User: The target is an Hpt domain-containing protein from an Acidimicrobiia bacterium: MEPVTTLVFNEESALAVVGGDREFLGTILGIFLEELPKAIETIDSAVANDDDDAVQKAAHKLKGEAGAIGAEAVAVAAKDLNDSARDRNIAAFSDQWAALRAEIERLIPVIQPYTG

The starting nanobody is: QVQLVESGGGLVQAGGSLRLSCAASGNLNDMTVTGWYRQTPGSQRELVATITIRRGGGAGNTNYVDSVKGRFTISGDNAKNTVYLQMSSLKPEDTAVYYCNLADFPDGGFGPERYWGQGTQVTVSS

Backbone model:
Amino acid sequence: MEPVTTLVFNEESALAVVGGDREFLGTILGIFLEELPKAIETIDSAVANDDDDAVQKAAHKLKGEAGAIGAEAVAVAAKDLNDSARDRNIAAFSDQWAALRAEIERLIPVIQPYTG
Amino acid sequence: QVQLVESGGGLVQAGGSLRLSCAASGNLNDMTVTGWYRQTPGSQRELVATITIRRGGGAGNTNYVDSVKGRFTISGDNAKNTVYLQMSSLKPEDTAVYYCNLADFPDGGFGPERYWGQGTQVTVSS
Repeated sequence: MEPVTTLVFNEESALAVVGGDREFLGTILGIFLEELPKAIETIDSAVANDDDDAVQKAAHKLKGEAGAIGAEAVAVAAKDLNDSARDRNIAAFSDQWAALRAEIERLIPVIQPYTG
Repeated sequence: QVQLVESGGGLVQAGGSLRLSCAASGNLNDMTVTGWYRQTPGSQRELVATITIRRGGGAGNTNYVDSVKGRFTISGDNAKNTVYLQMSSLKPEDTAVYYCNLADFPDGGFGPERYWGQGTQVTVSS
């Protein structure tokens, strides 16, 4: 069971991954934000088409990217969708995508100040 | 395992230009971020510029610190696995050891593996 405290953004974890390099962290968060609209479009389309392979691939990618930047809540929601896609549990896609989208929207204003 | 070799440093008069190269050897994933850093004695390394490269195609983004915008240009040559820093209008305060750093991103969401070159000295005389 994952810890009950799941952060929107874990700065300490993100800094540890980049070896304390705050400027590089800002660069990575900027890249994440720039690519995010396409990631959202890809998942949204895959869910709308009940394409479990496309959902699995896109959710897996987002899970890893979010984990690498310390976006724990997004990573957990992406893992849930990835697991459902792997298990071909298409019935869960709509609710899980909505939950993931909500965590993405929470994340954006939290990390945006680091990019600037 | 990735190895980086910097070249192109040297002594130049203020107002002059240099082109630094960072050649990567080894197998790289689809997405990498290469940055140039600089360091003077007694200071922490400072990021100068970054370029994001996606070998499967897609726009590569560049970023610069304010002090070099309009003077420095970072670019890549994917066929040679080489990233360049074109430095123009050089100032004495640009004097530093310049290091390239390559962050190699595994598919599936692990943190990047980061590699450093050994550095190349840039000296800008008044």

Where do they meet?

Model: On a helical patch where target F24, I28 and I31 are bordered by acidic D21, E34 and E35. Binder M31, V33, A103 and F105 cover the hydrophobic part, while R54 and R114 form salt bridges. Numbering is sequential along each chain, not an antibody scheme. The structures are computed, so every binding effect is a prediction rather than a measurement. Each design is compared with the template, the best so far.

User: In CDR3, G109 grazes target G64, E65 and A68. Binder R114 bridges to target D21, rests against D21 and F24, and hydrogen-bonds to the V18 backbone. Is predicted binding diminished in G109S+R114W?

Model: Yes, diminished, and no reliable pose emerges. Losing the salt bridge is a plausible cause, though the two swaps aren't separated.

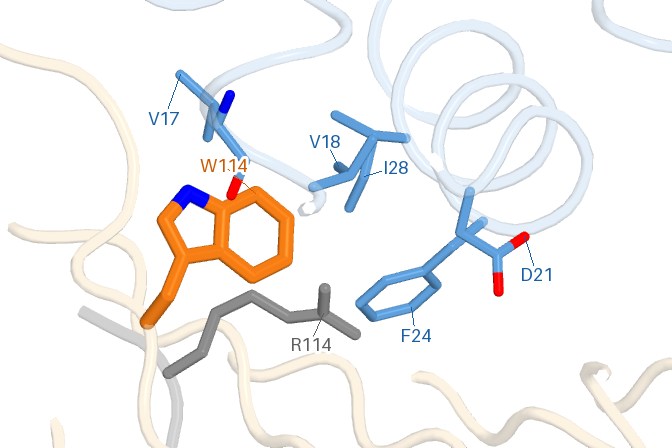
R114W near target V18, D21 and F24, with the old side chain gray, the new one orange and target residues blue. These views use one predicted model apiece and draw its polar contacts as dashes; the text counts only contacts that most of the models share.

User: CDR3's F110 only brushes target A68, and P112 brushes target V17 and F24. I only have budget for designs predicted to improve binding. Does F110L+P112F qualify?

Model: It qualifies; predicted binding goes up, and this becomes the template. L110 nestles against target I31, F32 and E65, and F112 against target V17, F24 and I28. Binder V33 takes over from T50 against target T27, L47 loses its backbone hydrogen bond to target E23, and R114 packs less against target D21. Fuller hydrophobic coverage by the pair probably outweighs those losses.

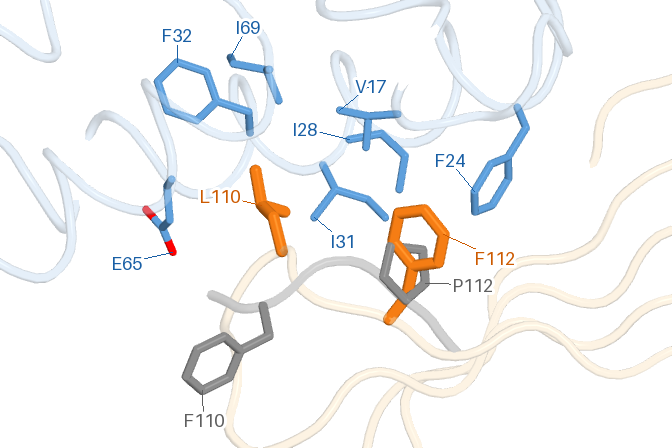
F110L+P112F by target V17, F24, I28, I31 and F32, with the old binder laid onto the new pose.

User: Neither P106 nor G111 in CDR3 touches the target consistently. Describe the change in predicted affinity from P106L+G111I.

Model: Predicted affinity rises, and both swaps join the template. Neither new residue makes a lasting contact either, so contacts don't explain the gain. An effect on loop shape is possible.

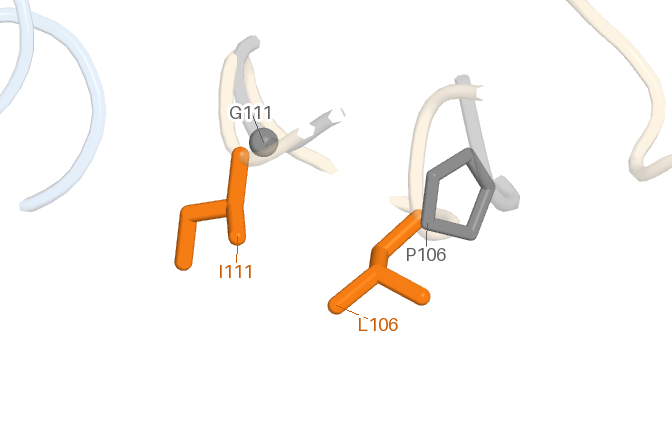
P106L+G111I, with no target residue near enough to draw.

User: Binder L110 sits against target I31, F32 and E65. Does L110H diminish predicted binding?

Model: Yes, it does. H110 touches target E65 and A68 but loses I31 and F32. The more polar ring probably suits that hydrophobic pair less well than leucine.

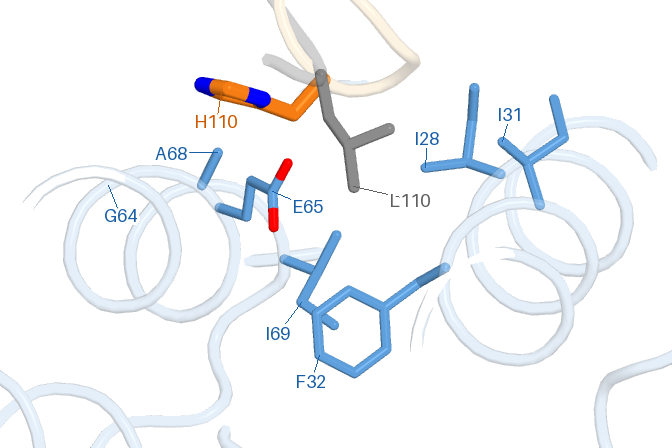
L110H among target I31, F32, E65 and A68.

User: Binder R114 pairs with target D21 and leans on F24. Does R114L earn a place in my budget?

Model: It doesn't; predicted binding drops sharply, with no dependable pose. This lone swap shows that the arginine matters, probably because leucine offers hydrophobic surface but no charge for target D21.

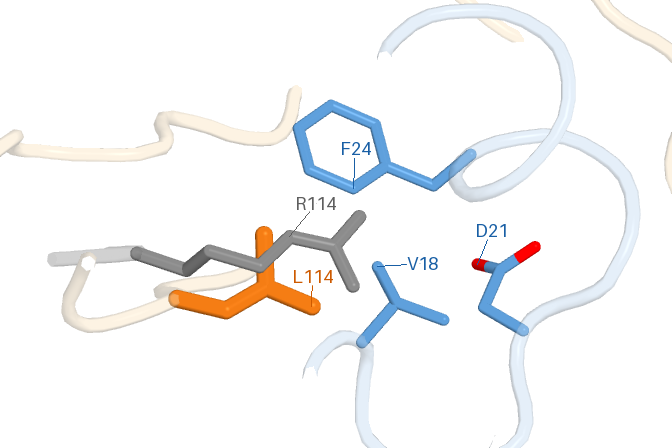
R114L beside target V18, D21 and F24.

User: CDR2's R54 bridges to target E34 and E35 in the template, and CDR3's G108 skims target E65. How does predicted affinity change with R54K+G108N?

Model: It holds about steady, so the template stays. K54 keeps only the bridge to target E35, N108 skims target K61 and E65, and binder Y37 stops packing against target D21. Lysine's positive charge may be enough to stand in for arginine here.

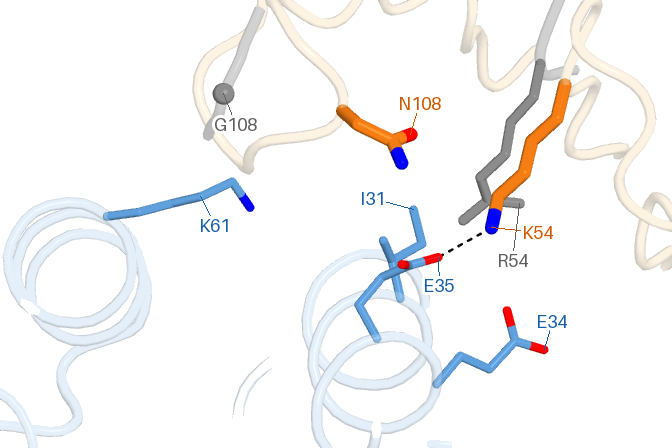
R54K+G108N with target I31, E34, E35 and K61.

User: R54N+F112I replaces that same bridging arginine and the ring lying against target V17, F24 and I28. Is modelled binding diminished?

Model: Yes, greatly, and the pose is uncertain. Asparagine has no charge to offer the glutamates, and isoleucine lacks the ring's reach. Either loss could contribute.

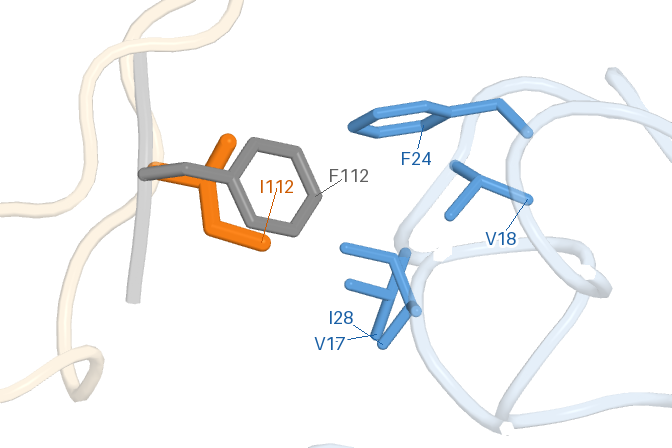
F112I near target V17, F24 and I28, with the variant laid onto the template's pose.

User: R54K+R114I changes both arginines, one facing target E34 and E35, the other target D21 and F24. Does it qualify as an improvement?

Model: It doesn't; predicted binding goes far down, and the binder can't be placed reliably. Since K54 is tolerated alongside N108, suspicion falls mainly on losing R114.

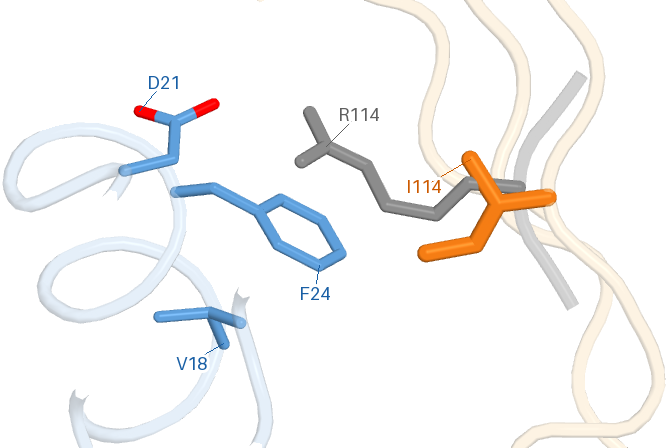
R114I near target V18, D21 and F24, with the variant laid onto the template's pose.

User: Describe the change in predicted affinity from F112L alone, at the contact with target V17, F24 and I28.

Model: Predicted affinity falls steeply, leaving no trustworthy pose. Leucine is hydrophobic too, so this spot seems to need phenylalanine's size or flat aromatic face.

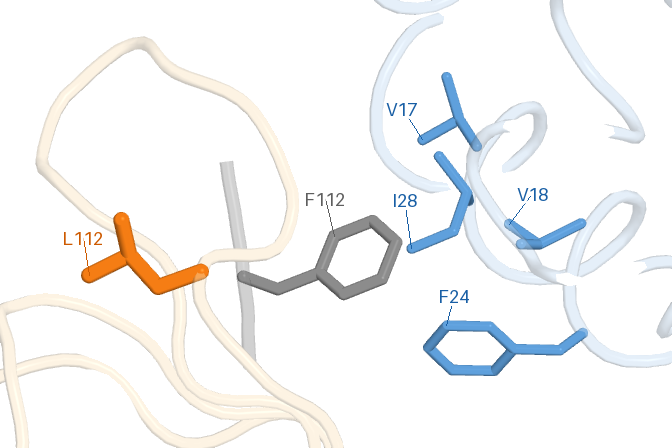
F112L beside target V17, V18, F24 and I28.

User: In the template, CDR2's T52 just reaches target T27, while L110 covers target I31, F32 and E65. Is predicted binding diminished in T52I+L110N?

Model: Yes, diminished. I52 meets target I31, while N110 trades leucine's contacts for packing against target I69 and a hydrogen bond to the E65 backbone. As with histidine, a polar residue at 110 probably leaves hydrophobic surface poorly covered.

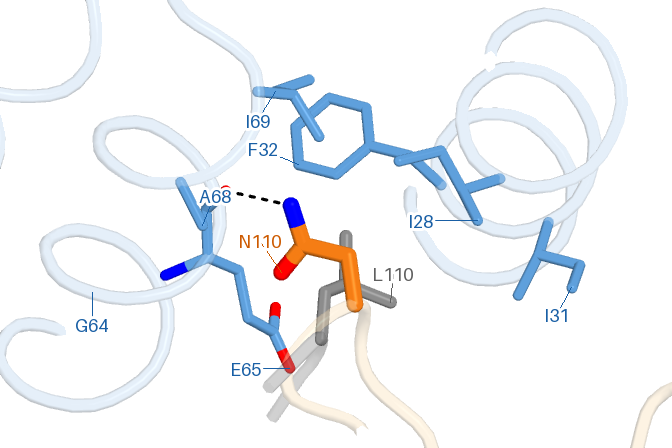
L110N among target I31, F32, E65 and I69.

User: Binder G109 lightly touches target E65, and R114 holds target D21 and F24. Is G109Q+R114Y worth my budget?

Model: It isn't; predicted binding is much weaker, with no convincing pose. Tyrosine cannot replace the salt bridge, which fits the other R114 swaps, although Q109 may add to the loss.

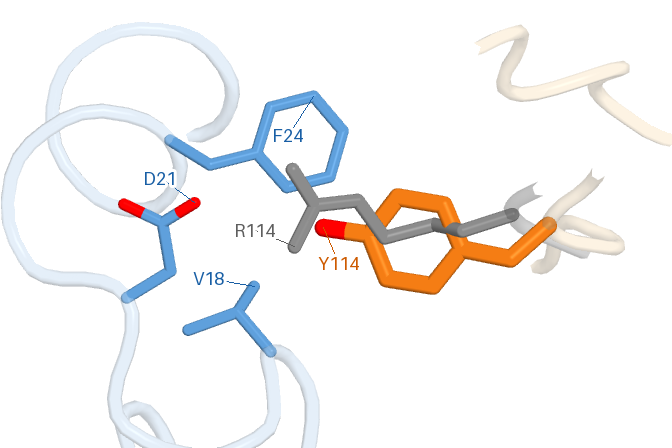
R114Y next to target V18, D21 and F24.

User: Binder G108 skims target E65, and F112 lies against target V17, F24 and I28. What happens to predicted affinity with G108L+F112I?

Model: It falls, and the pose shifts. L108 settles on target I28, I31, F32 and E65, while I112 has no stable contact and L110 loses target F32 and E65. Binder L47 regains its backbone hydrogen bond to target E23, T50 replaces V33 against target T27, and T52 meets target I31. L108 seems to compete for L110's spot without making up for the missing ring.

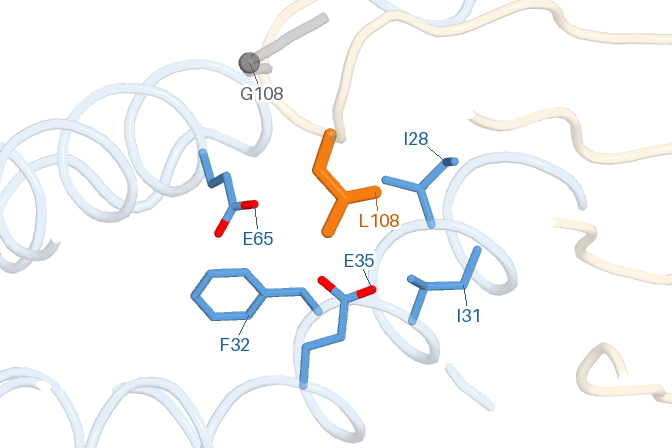
G108L by target I28, I31, F32 and E65, with the old binder laid onto the new pose.

User: CDR2's T50 grazes target T27, and CDR3's F105 rests on target I28. Does T50V+F105Y diminish computed binding?

Model: Yes, severely, and no pose is reliable. One swap removes a hydroxyl near a polar threonine and the other adds one near hydrophobic surface, so both could be mismatches.

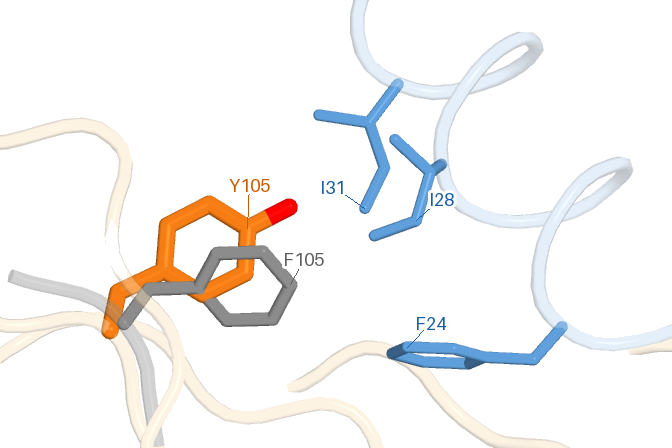
F105Y near target F24, I28 and I31, with the variant laid onto the template's pose.

User: T50A+R54Y alters that light touch on target T27 and the bridges to target E34 and E35. Does it qualify for the budget?

Model: It doesn't; predicted binding goes down. A50 has no consistent partner, and Y54 only brushes target I31 and E35. The lost salt bridges are a likely cause, though alanine's share is unknown.

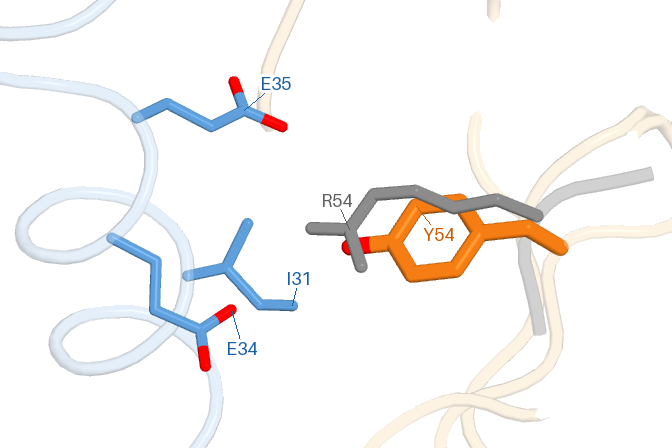
R54Y beside target I31, E34 and E35.

User: Binder G108 is at the fringe of target E65, and L110 contacts target I31, F32 and E65. Describe the affinity expected from G108E+L110G.

Model: Predicted affinity falls a long way. E108 finds no steady partner, and G110 hardly reaches target E65 and A68. Glycine removes leucine's packing and may loosen the loop, while target E65 may repel the new glutamate.

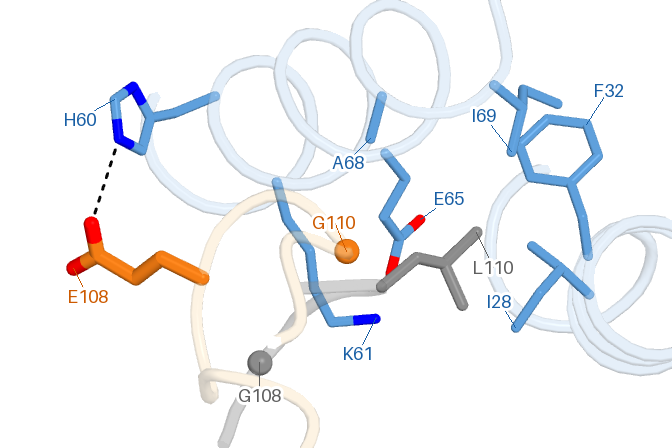
G108E+L110G with target I28, F32, K61, E65 and A68.

User: Binder T52 grazes target T27, and F105 sits on target I28. Is predicted binding diminished in T52I+F105Y?

Model: Yes, diminished. I52 packs against target I31, but Y105 makes only glancing contact with target F24, I28 and I31. Its hydroxyl may be awkward to bury, though neither swap appears alone.

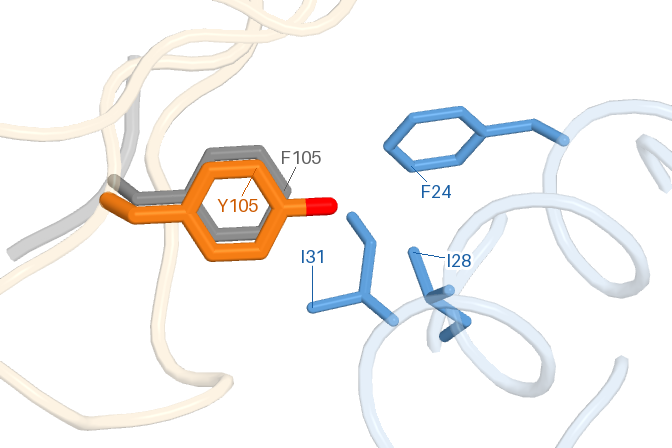
F105Y among target F24, I28 and I31.

User: L110M+R114F changes the leucine on target I31, F32 and E65, and the arginine on target D21 and F24. Does it make my budget?

Model: It doesn't; predicted binding drops heavily, and the pose is unresolved. The missing charge at 114 is again the likely problem, so this says little about methionine at 110.

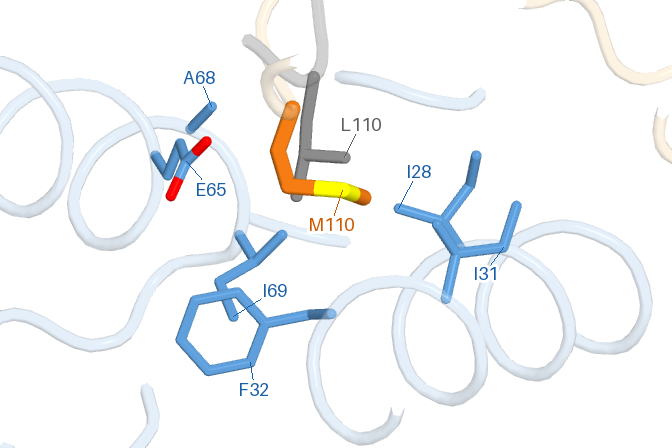
L110M near target I28, I31, F32 and E65.

User: Binder T50 makes only slight contact with target T27. Describe the change in predicted affinity from T50N.

Model: Predicted affinity rises greatly, and this becomes the template. N50 hydrogen-bonds to target T27. Its amide extends farther than threonine's hydroxyl and probably closes the gap, with a bond that valine and alanine side chains cannot make.

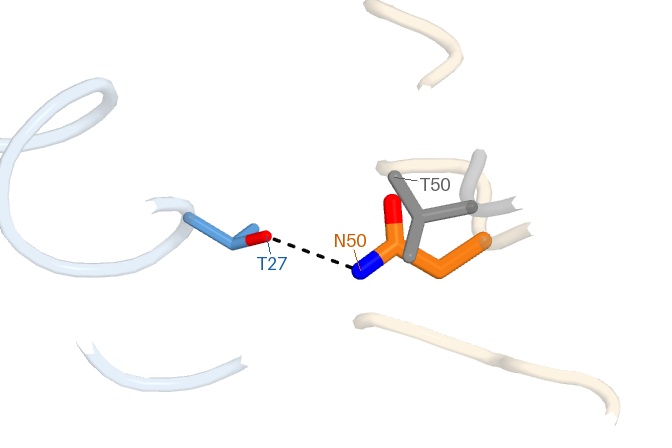
T50N beside target T27.

User: Which design is best overall?

Model: The one carrying T50N+P106L+F110L+G111I+P112F, which has a confidently modelled interface and is predicted to bind far better than the start: QVQLVESGGGLVQAGGSLRLSCAASGNLNDMTVTGWYRQTPGSQRELVANITIRRGGGAGNTNYVDSVKGRFTISGDNAKNTVYLQMSSLKPEDTAVYYCNLADFLDGGLIFERYWGQGTQVTVSS

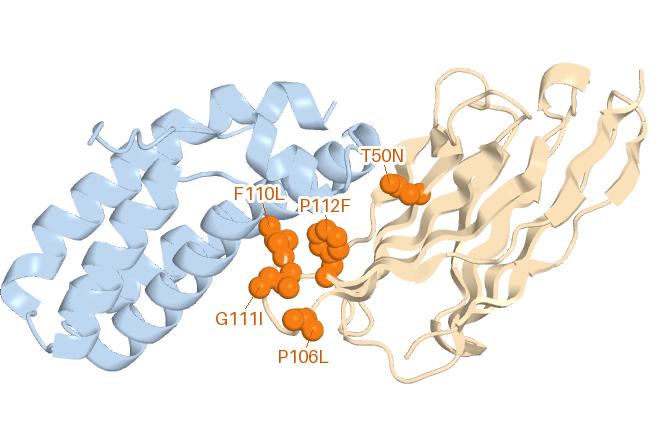
The whole final complex, with the target pale blue, the binder pale orange and side chains that differ from the start as orange spheres.

User: What does this target want from a binder?

Model: The predictions favor a hydrophobic center with well-matched polar partners around it. In CDR3, that means phenylalanine at 112 against target V17, F24 and I28, leucine at 110 against target I28, I31 and F32, and probably phenylalanine at 105. Binder L106 and I111 help as a pair without steady contacts. Binder M31, V33, Y37, L47, N61 and A103 also line the interface, but no swap tests them.

Around the center, the predictions favor asparagine at 50 to hydrogen-bond with target T27, arginine at 114 for target D21, and a positive side chain at 54 for target E34 and E35. They argue against uncharged replacements at 54 or 114, smaller aliphatic residues at 112, polar residues or glycine at 110, and tyrosine at 105. The evidence at 54 and 105 is less direct because it comes only from paired swaps.